# Fitting a minibinder to the sheet edge of a gammaproteobacterial protein

The surface covered by this 65-residue minibinder was an exposed β-strand on a putative inner membrane or exported protein from Gammaproteobacteria, together with the loops and helices beside it. The target sequence may represent just one domain of that protein.

Target: MSMTADKLAGLLESKGMTIFTRVKHSDSAKKVGVELRPTELIIFGNPKVGSPLMACNQSVAIDLPQKALIMEDDQGEVWLVYNSPSYLAARHHIEGCDKVLSKVEGALANFAKGATQ

Starting binder: HLSKEEREEREFRRKVRRARRAALARYKANGKELPAVLVFQFEVGGKKYALTFGPTEDDVDDDDD

Structure prediction before any mutation:
């Protein structure tokens, strides 16, 4: 669990991304007496990636910086989850920014692949 | 009885089926589109694997055993 999250954080930093914070939801849940399987959110980005998306539609900024969720399921196996660029485009009615969206999609897929190998 | 390769193949297929069901369950709860990309990480026979599920797939992948 933490190995995948640590791998992702390392890959992001090696590629020039800033790790803004790592939100350890399961640790926070424990403090209030709620049992939650391991759950961590990494919030990351840089202006080179996020600014082109916001130029497509400013409102996408509510969903930025980009984030990846690492969690264990009830069998103890690990999932890495991130918002798809197509979801963000649909949510914010982004049209005509296919090149930007494709670049973001490729980058996220590469980070996810590197963290889960 | 099964060879090592046959046991690993069965384990691989079981984990793939389970991951697909979990991804589909999320689609059904959210009206058939995942807003997110899900990557399932697993191991079989000491080898690491990852399966990717995205929001644009048709829902034609029904239950298989």
């Amino acid at each position: 669990m933490s190995m995948t999250a640590d791998k992702l954080a390392g890959l992001l930093e090696s590629k020039g991304m800033t790790i803004f914070t790592r939100v350890k939801h399961s640790d926070s849940a424990k403090k209030v007496g709620v049992e939650l399987r391991p759950t961590e959110l990494i919030i990351f980005g840089n202006p080179k990636v996020g600014s082109p998306l916001m130029a497509c539609n400013q409102s996408v900024a509510i969903d930025l910086p980009q984030k990846a969720l690492i969690m264990e399921d009830d069998q103890g196996e690990v999932w890495l989850v991130y918002n798809s660029p197509s979801y963000l485009a649909a949510r914010h009615h982004i049209e005509g920014c296919d090149k930007v969206l494709s670049k973001v999609e490729g980058a996220l897929a590469n980070f996810a692949k590197g963290a889960t190998q | 009885h099964l060879s090592k390769e046959e046991r690993e193949e069965r384990e691989f297929r079981r984990k793939v089926r389970r991951a697909r069901r979990a991804a589909l369950a999320r689609y059904k709860a959210n009206g058939k589109e995942l807003p997110a990309v899900l990557v399932f990480q697993f191991e079989v026979g000491g080898k690491k694997y990852a399966l990717t599920f995205g929001p644009t797939e048709d829902d034609v992948d029904d239950d298989d055993d």

All structures were computed, and every effect on binding is a judgment drawn from a predicted interface, not a measurement.

At the start, binder Val37, Val39 and Gln41 paired their backbones with target Tyr82, Leu80 and Val78. The binder's helix lay over target Trp79 and formed salt bridges with target Asp73, Asp74 and Glu77. Each step below was compared with the parent, the best design up to that point.

## Step 1: T56S

Binder Thr56 sat in a loop with no consistent target contact. Swapping it for serine was computed to be neutral, and the parent stayed. Ser56 only grazed target Glu105, so the lost methyl group probably had little role at the interface.

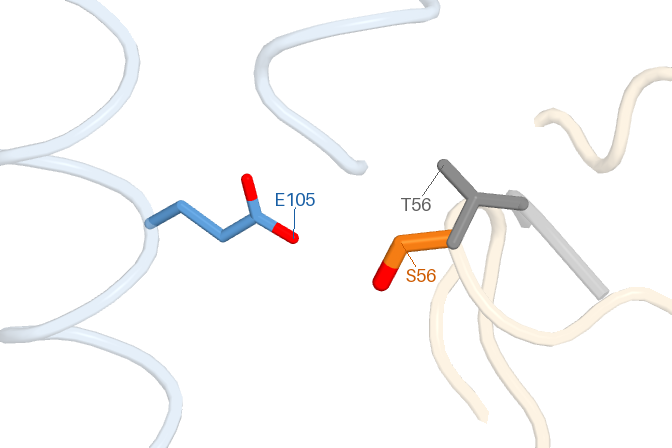
T56S near target Glu105, with the old binder overlaid on the new pose, the old side chain gray, the new one orange and the target residue blue. The close-ups each come from a single predicted structure, whose polar contacts are dashed; some don't hold up in repeat predictions, and the text doesn't count them.

## Step 2: Y49L

Tyr49, on the binder's second strand, only brushed target Thr116. Leucine here was computed to be unfavorable and was dropped. No reliable pose emerged. Such a light contact does not explain the loss, though the aromatic ring may have supported the binder's own fold.

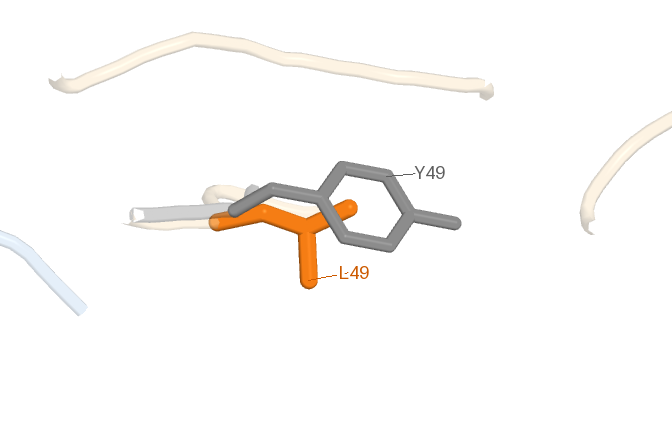
Y49L, with no target residue close enough to draw.

## Step 3: V37A

Binder Val37 paired its backbone with target Tyr82 and rested against both Tyr82 and Ser84. The swap to alanine was computed to be strongly unfavorable, so valine stayed. The complex could not be modelled with confidence. Alanine offers less packing surface and suits strands less well than β-branched valine, and either could have undermined the pairing.

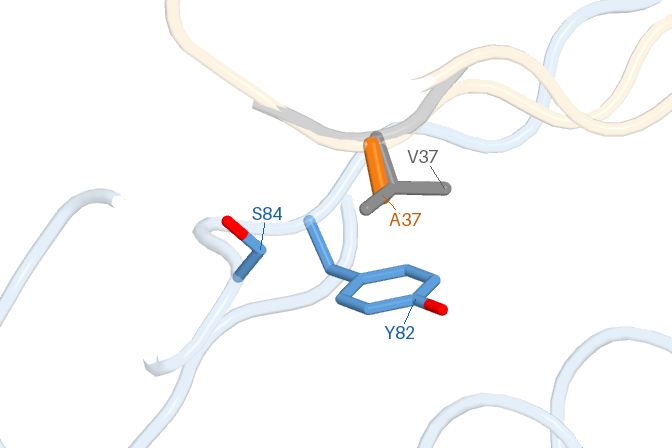
V37A beside target Tyr82 and Ser84.

## Step 4: P35L

Binder Pro35, in the loop before the first strand, made a backbone hydrogen bond with target Ser84 and leaned on target Tyr87. Leucine made no computed difference and was not kept. It still met Tyr87 but lacked the bond to Ser84, so any benefit from the larger side chain may have been cancelled out.

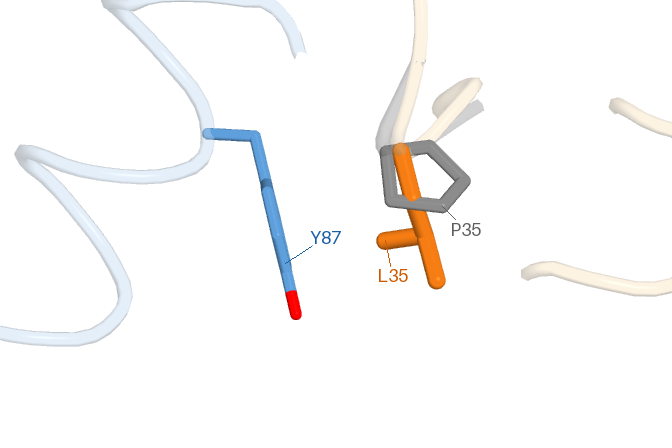
P35L beside target Tyr87.

## Step 5: A22I

Ala22, in the binder's helix, lay against target Trp79. Isoleucine was computed to be favorable, and this design became the parent. Ile22 touched the same tryptophan, and its larger nonpolar side chain probably covered the indole ring more fully. A swap can help in this way without gaining a new partner.

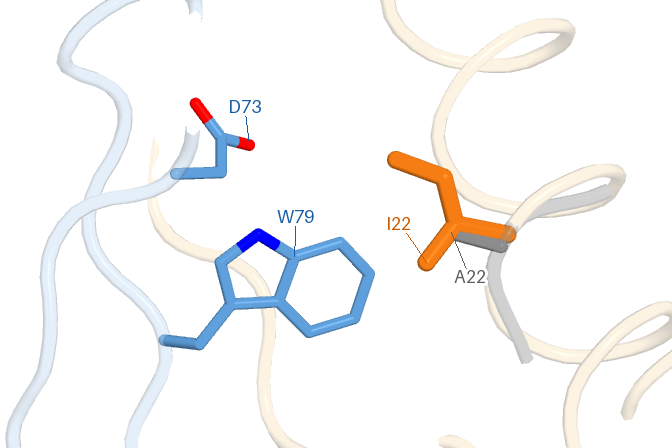
A22I with target Asp73 and Trp79.

## Step 6: P35Q

In the new parent, binder Pro35 still hydrogen-bonded to target Ser84 through its backbone and lay against target Tyr87. A glutamine here was computed to be favorable and was carried forward.

Gln35 preserved those contacts. Elsewhere, binder Tyr27 settled on target Val81 and binder Glu33 bonded to target Ser86, although binder Arg26 approached the like-charged target Arg37. Since leucine had not helped on the earlier parent, removing proline seems insufficient by itself. A flexible polar residue may have let this loop sit better.

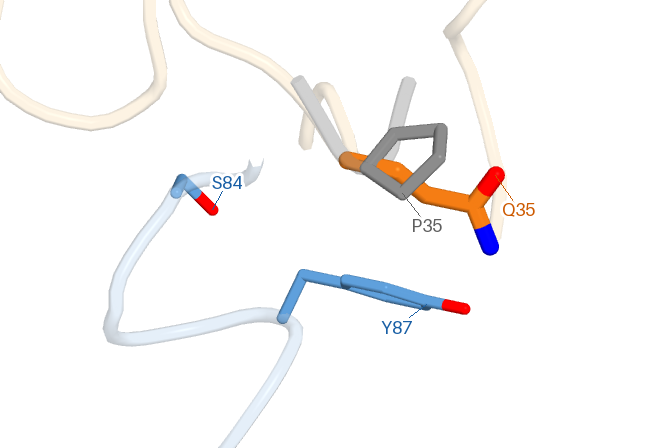
P35Q with target Ser84 and Tyr87.

## Step 7: Q41N

Binder Gln41 paired with target Val78, rested on Val78 and Thr116, and hydrogen-bonded to target Thr4 and the backbone of Thr116. Shortening it to asparagine was computed to be strongly unfavorable, and the parent was retained.

Asn41 kept the pairing and packing, but its amide bonded to the Val78 backbone instead of Thr4 and Thr116. The contacts from binder Tyr27 and Glu33 vanished, and binder Lys48 neared the like-charged target Lys7. With one methylene fewer, the amide probably could not reach its former partners.

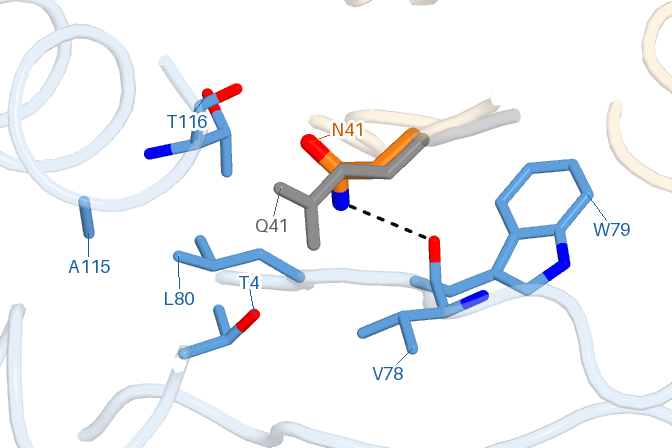
Q41N among target Thr4, Val78, Trp79, Leu80, Ala115 and Thr116.

## Step 8: E33S/F42Y

Binder Glu33 hydrogen-bonded to target Ser86 from a loop, while Phe42, on the first strand, skimmed target Glu77. Together the swaps were computed to be unfavorable, and neither was kept. Ser33 made no lasting contact, Tyr42 still only skimmed Glu77, and binder Tyr27 left target Val81. The lost hydrogen bond is a plausible cause, but neither swap was tested alone.

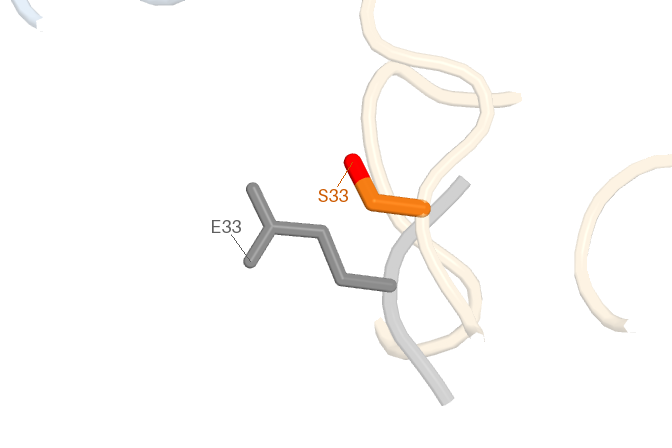
E33S, with the old binder overlaid on the new pose and no target residue close enough to draw.

## Step 9: A50S/F53I

On the binder's second strand, Ala50 lightly touched target Thr116 and Phe53 lay against target Trp79. This pair was computed to be favorable and gave the next parent.

Ser50 remained marginal at Thr116, Ile53 had no persistent target contact, and binder Arg18 stopped resting on target Gln75. These contacts do not explain the gain. Isoleucine may have suited the strand better, but neither swap can be credited individually.

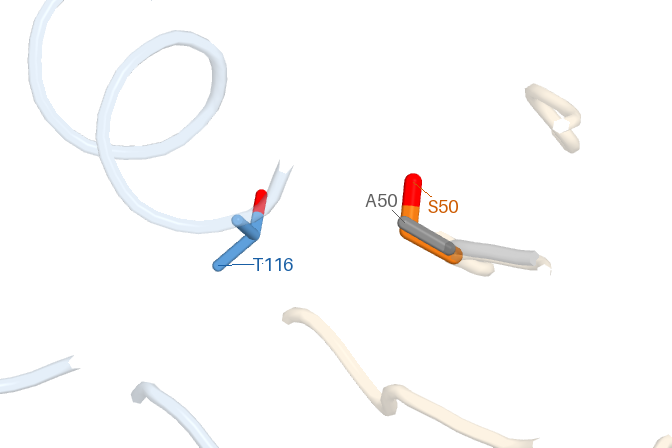
A50S beside target Thr116.

## Step 10: P55M/T56S

Binder Pro55 rested on target Ser84, and its loop neighbor Thr56 had no regular partner. The combination was computed to be unfavorable and was set aside.

Met55 lay against target Glu105 instead, while Ser56 stayed free. Binder Tyr27 and Glu33 lost their contacts, and a salt bridge between binder Asp61 and target Lys113 disappeared. T56S had been neutral on an earlier parent, so suspicion falls on P55M, which may have loosened a turn that proline held in shape.

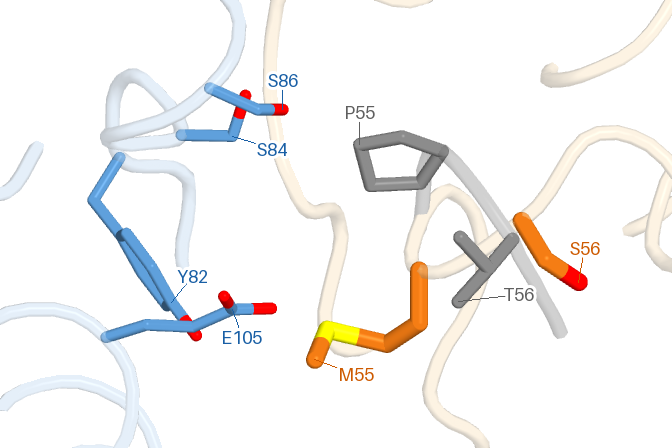
P55M/T56S with target Tyr82, Ser84, Ser86 and Glu105.

## Step 11: G54K/V60E

Neither Gly54, in a binder loop, nor Val60, on its third strand, touched the target consistently. The computed effect of both swaps together was neutral, leaving the parent in place. The new charges found no steady target partners. Binder Phe42 gained packing on target Glu77 while binder Asp61 lost its salt bridge, perhaps an even trade.

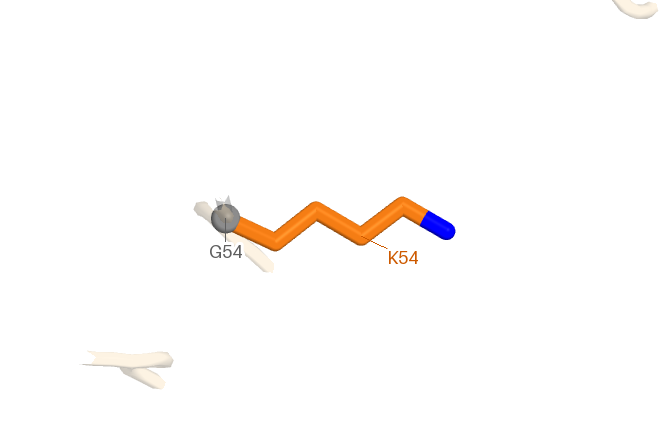
G54K, with no target residue close enough to draw.

## Step 12: A36Y

Ala36, on the binder's first strand, lay just within reach of target Val81, Tyr82, Asn83 and Ser84. Tyrosine was computed to be unfavorable and was not adopted.

Its ring pressed against Val81, Tyr82 and Asn83, but binder Tyr27 lost Val81, Glu33 lost target Ser86, and Gln35 lost one backbone-mediated bond to target Ser84. The bulky ring probably won its contacts by displacing its neighbors.

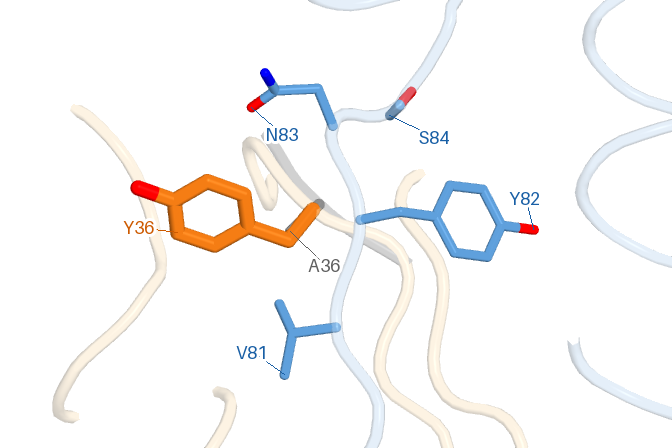
A36Y with target Val81, Tyr82, Asn83 and Ser84.

## Step 13: L34P/A36Y

Binder Leu34, in the loop, grazed target Ser84, and Ala36 lightly met the target from Val81 to Ser84. The double swap was computed to be strongly unfavorable and was discarded.

Pro34 brushed target Ser84 and Tyr87, while Tyr36 packed only against target Val81. Binder Gln35 gained a bond to target Asn83, but binder Tyr27 and Asp61 lost their partners. Because the penalty exceeded that of A36Y alone, proline likely added to it.

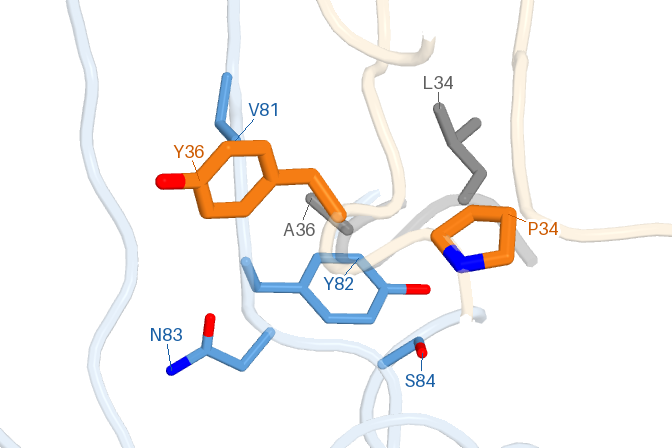
L34P/A36Y with target Val81, Tyr82, Asn83 and Ser84.

## Step 14: A19G/E33I

Binder Ala19 sat against target Trp79, and Glu33 bonded to target Ser86. Changing both was computed to be strongly unfavorable, so the parent stood. Gly19 scarcely reached the tryptophan, and Ile33 had no stable contact. Glycine tends to destabilize helices and isoleucine cannot hydrogen-bond through its side chain, so either swap or both could be responsible.

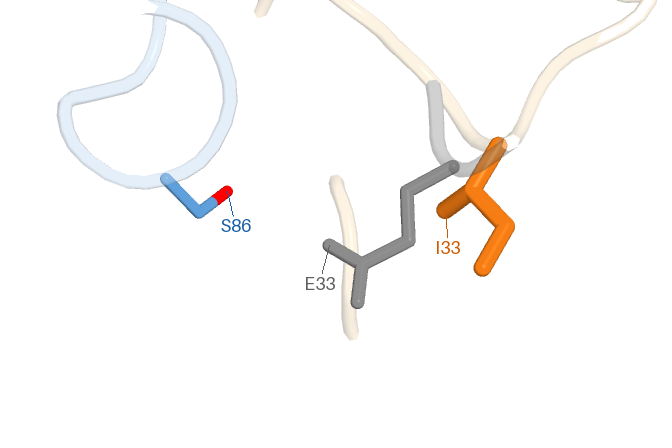
E33I near target Ser86.

## Step 15: E57D

Binder Glu57 occupied a loop without a lasting target contact. Aspartate was computed to leave binding essentially unchanged and was not carried forward. It also found no partner, so shortening the side chain while keeping its charge probably altered little.

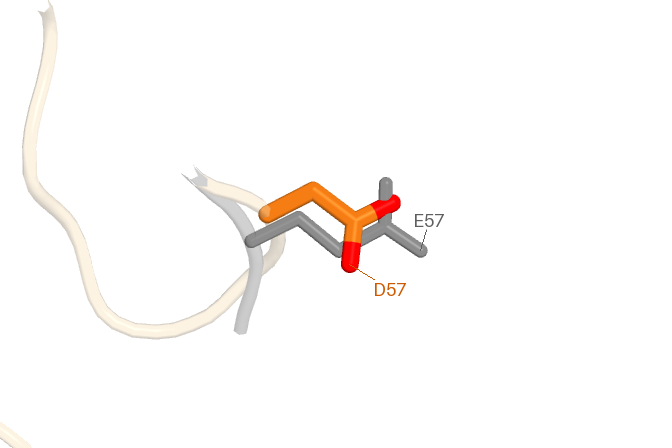
E57D, with no target residue close enough to draw.

## Step 16: L34P

Binder Leu34, with its faint contact to target Ser84, was now swapped alone. Proline was computed to be strongly unfavorable, and leucine was retained.

Pro34 just reached target Tyr87, while binder Tyr27 and Glu33 lost target Val81 and Ser86. Proline restricts the backbone and lacks an amide hydrogen, so it probably distorted the loop leading into the paired strand. This swap alone could account for the penalty in step 13.

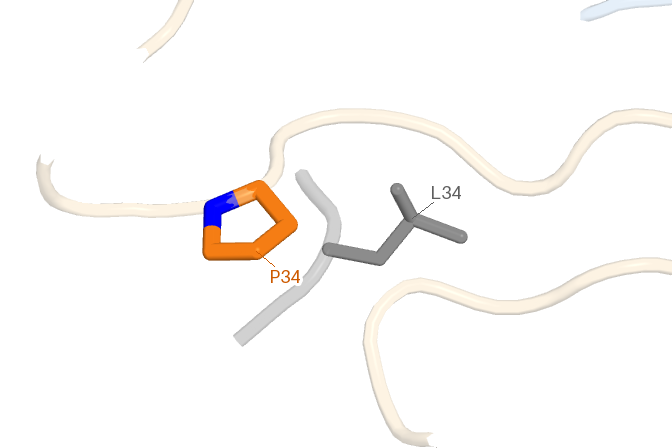
L34P, with no target residue close enough to draw.

## The resulting design

The best design came from step 9 and carried A22I/P35Q/A50S/F53I. It was computed to be far more favorable than the start, with a confidently predicted interface.

Final binder: HLSKEEREEREFRRKVRRARRIALARYKANGKELQAVLVFQFEVGGKKYSLTIGPTEDDVDDDDD

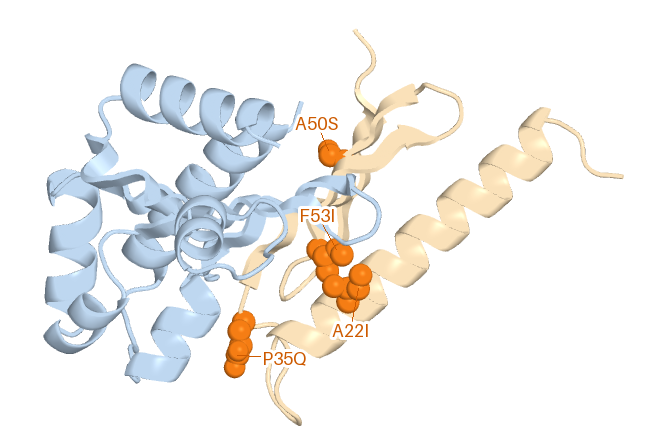
The whole final complex, with the target pale blue, the binder pale orange and side chains that differ from the start as orange spheres.

## What this target wants from a binder

The predictions favor a binder strand paired with target Val78, Leu80 and Tyr82. Along it, they prefer valine to alanine at binder position 37, a small residue at 36, and glutamine at 41, long enough to reach target Thr4 and Thr116.

They also favor nonpolar cover for target Trp79, supplied by binder Ala19, Ile22, Leu38 and Phe40, with isoleucine preferred to alanine at 22. Near target Ser84, Ser86 and Tyr87, the favored loop had polar Gln35 and Glu33, although Glu33 was never changed alone. Binder Lys15, Arg18 and Asp61 matched opposite charges on the target, but their contributions went untested.

The modelled results argue against proline at binder position 34, tyrosine at 36 and asparagine at 41. They also counsel caution in replacing Tyr49 or Pro55, since residues with little target contact may still hold the binder in shape.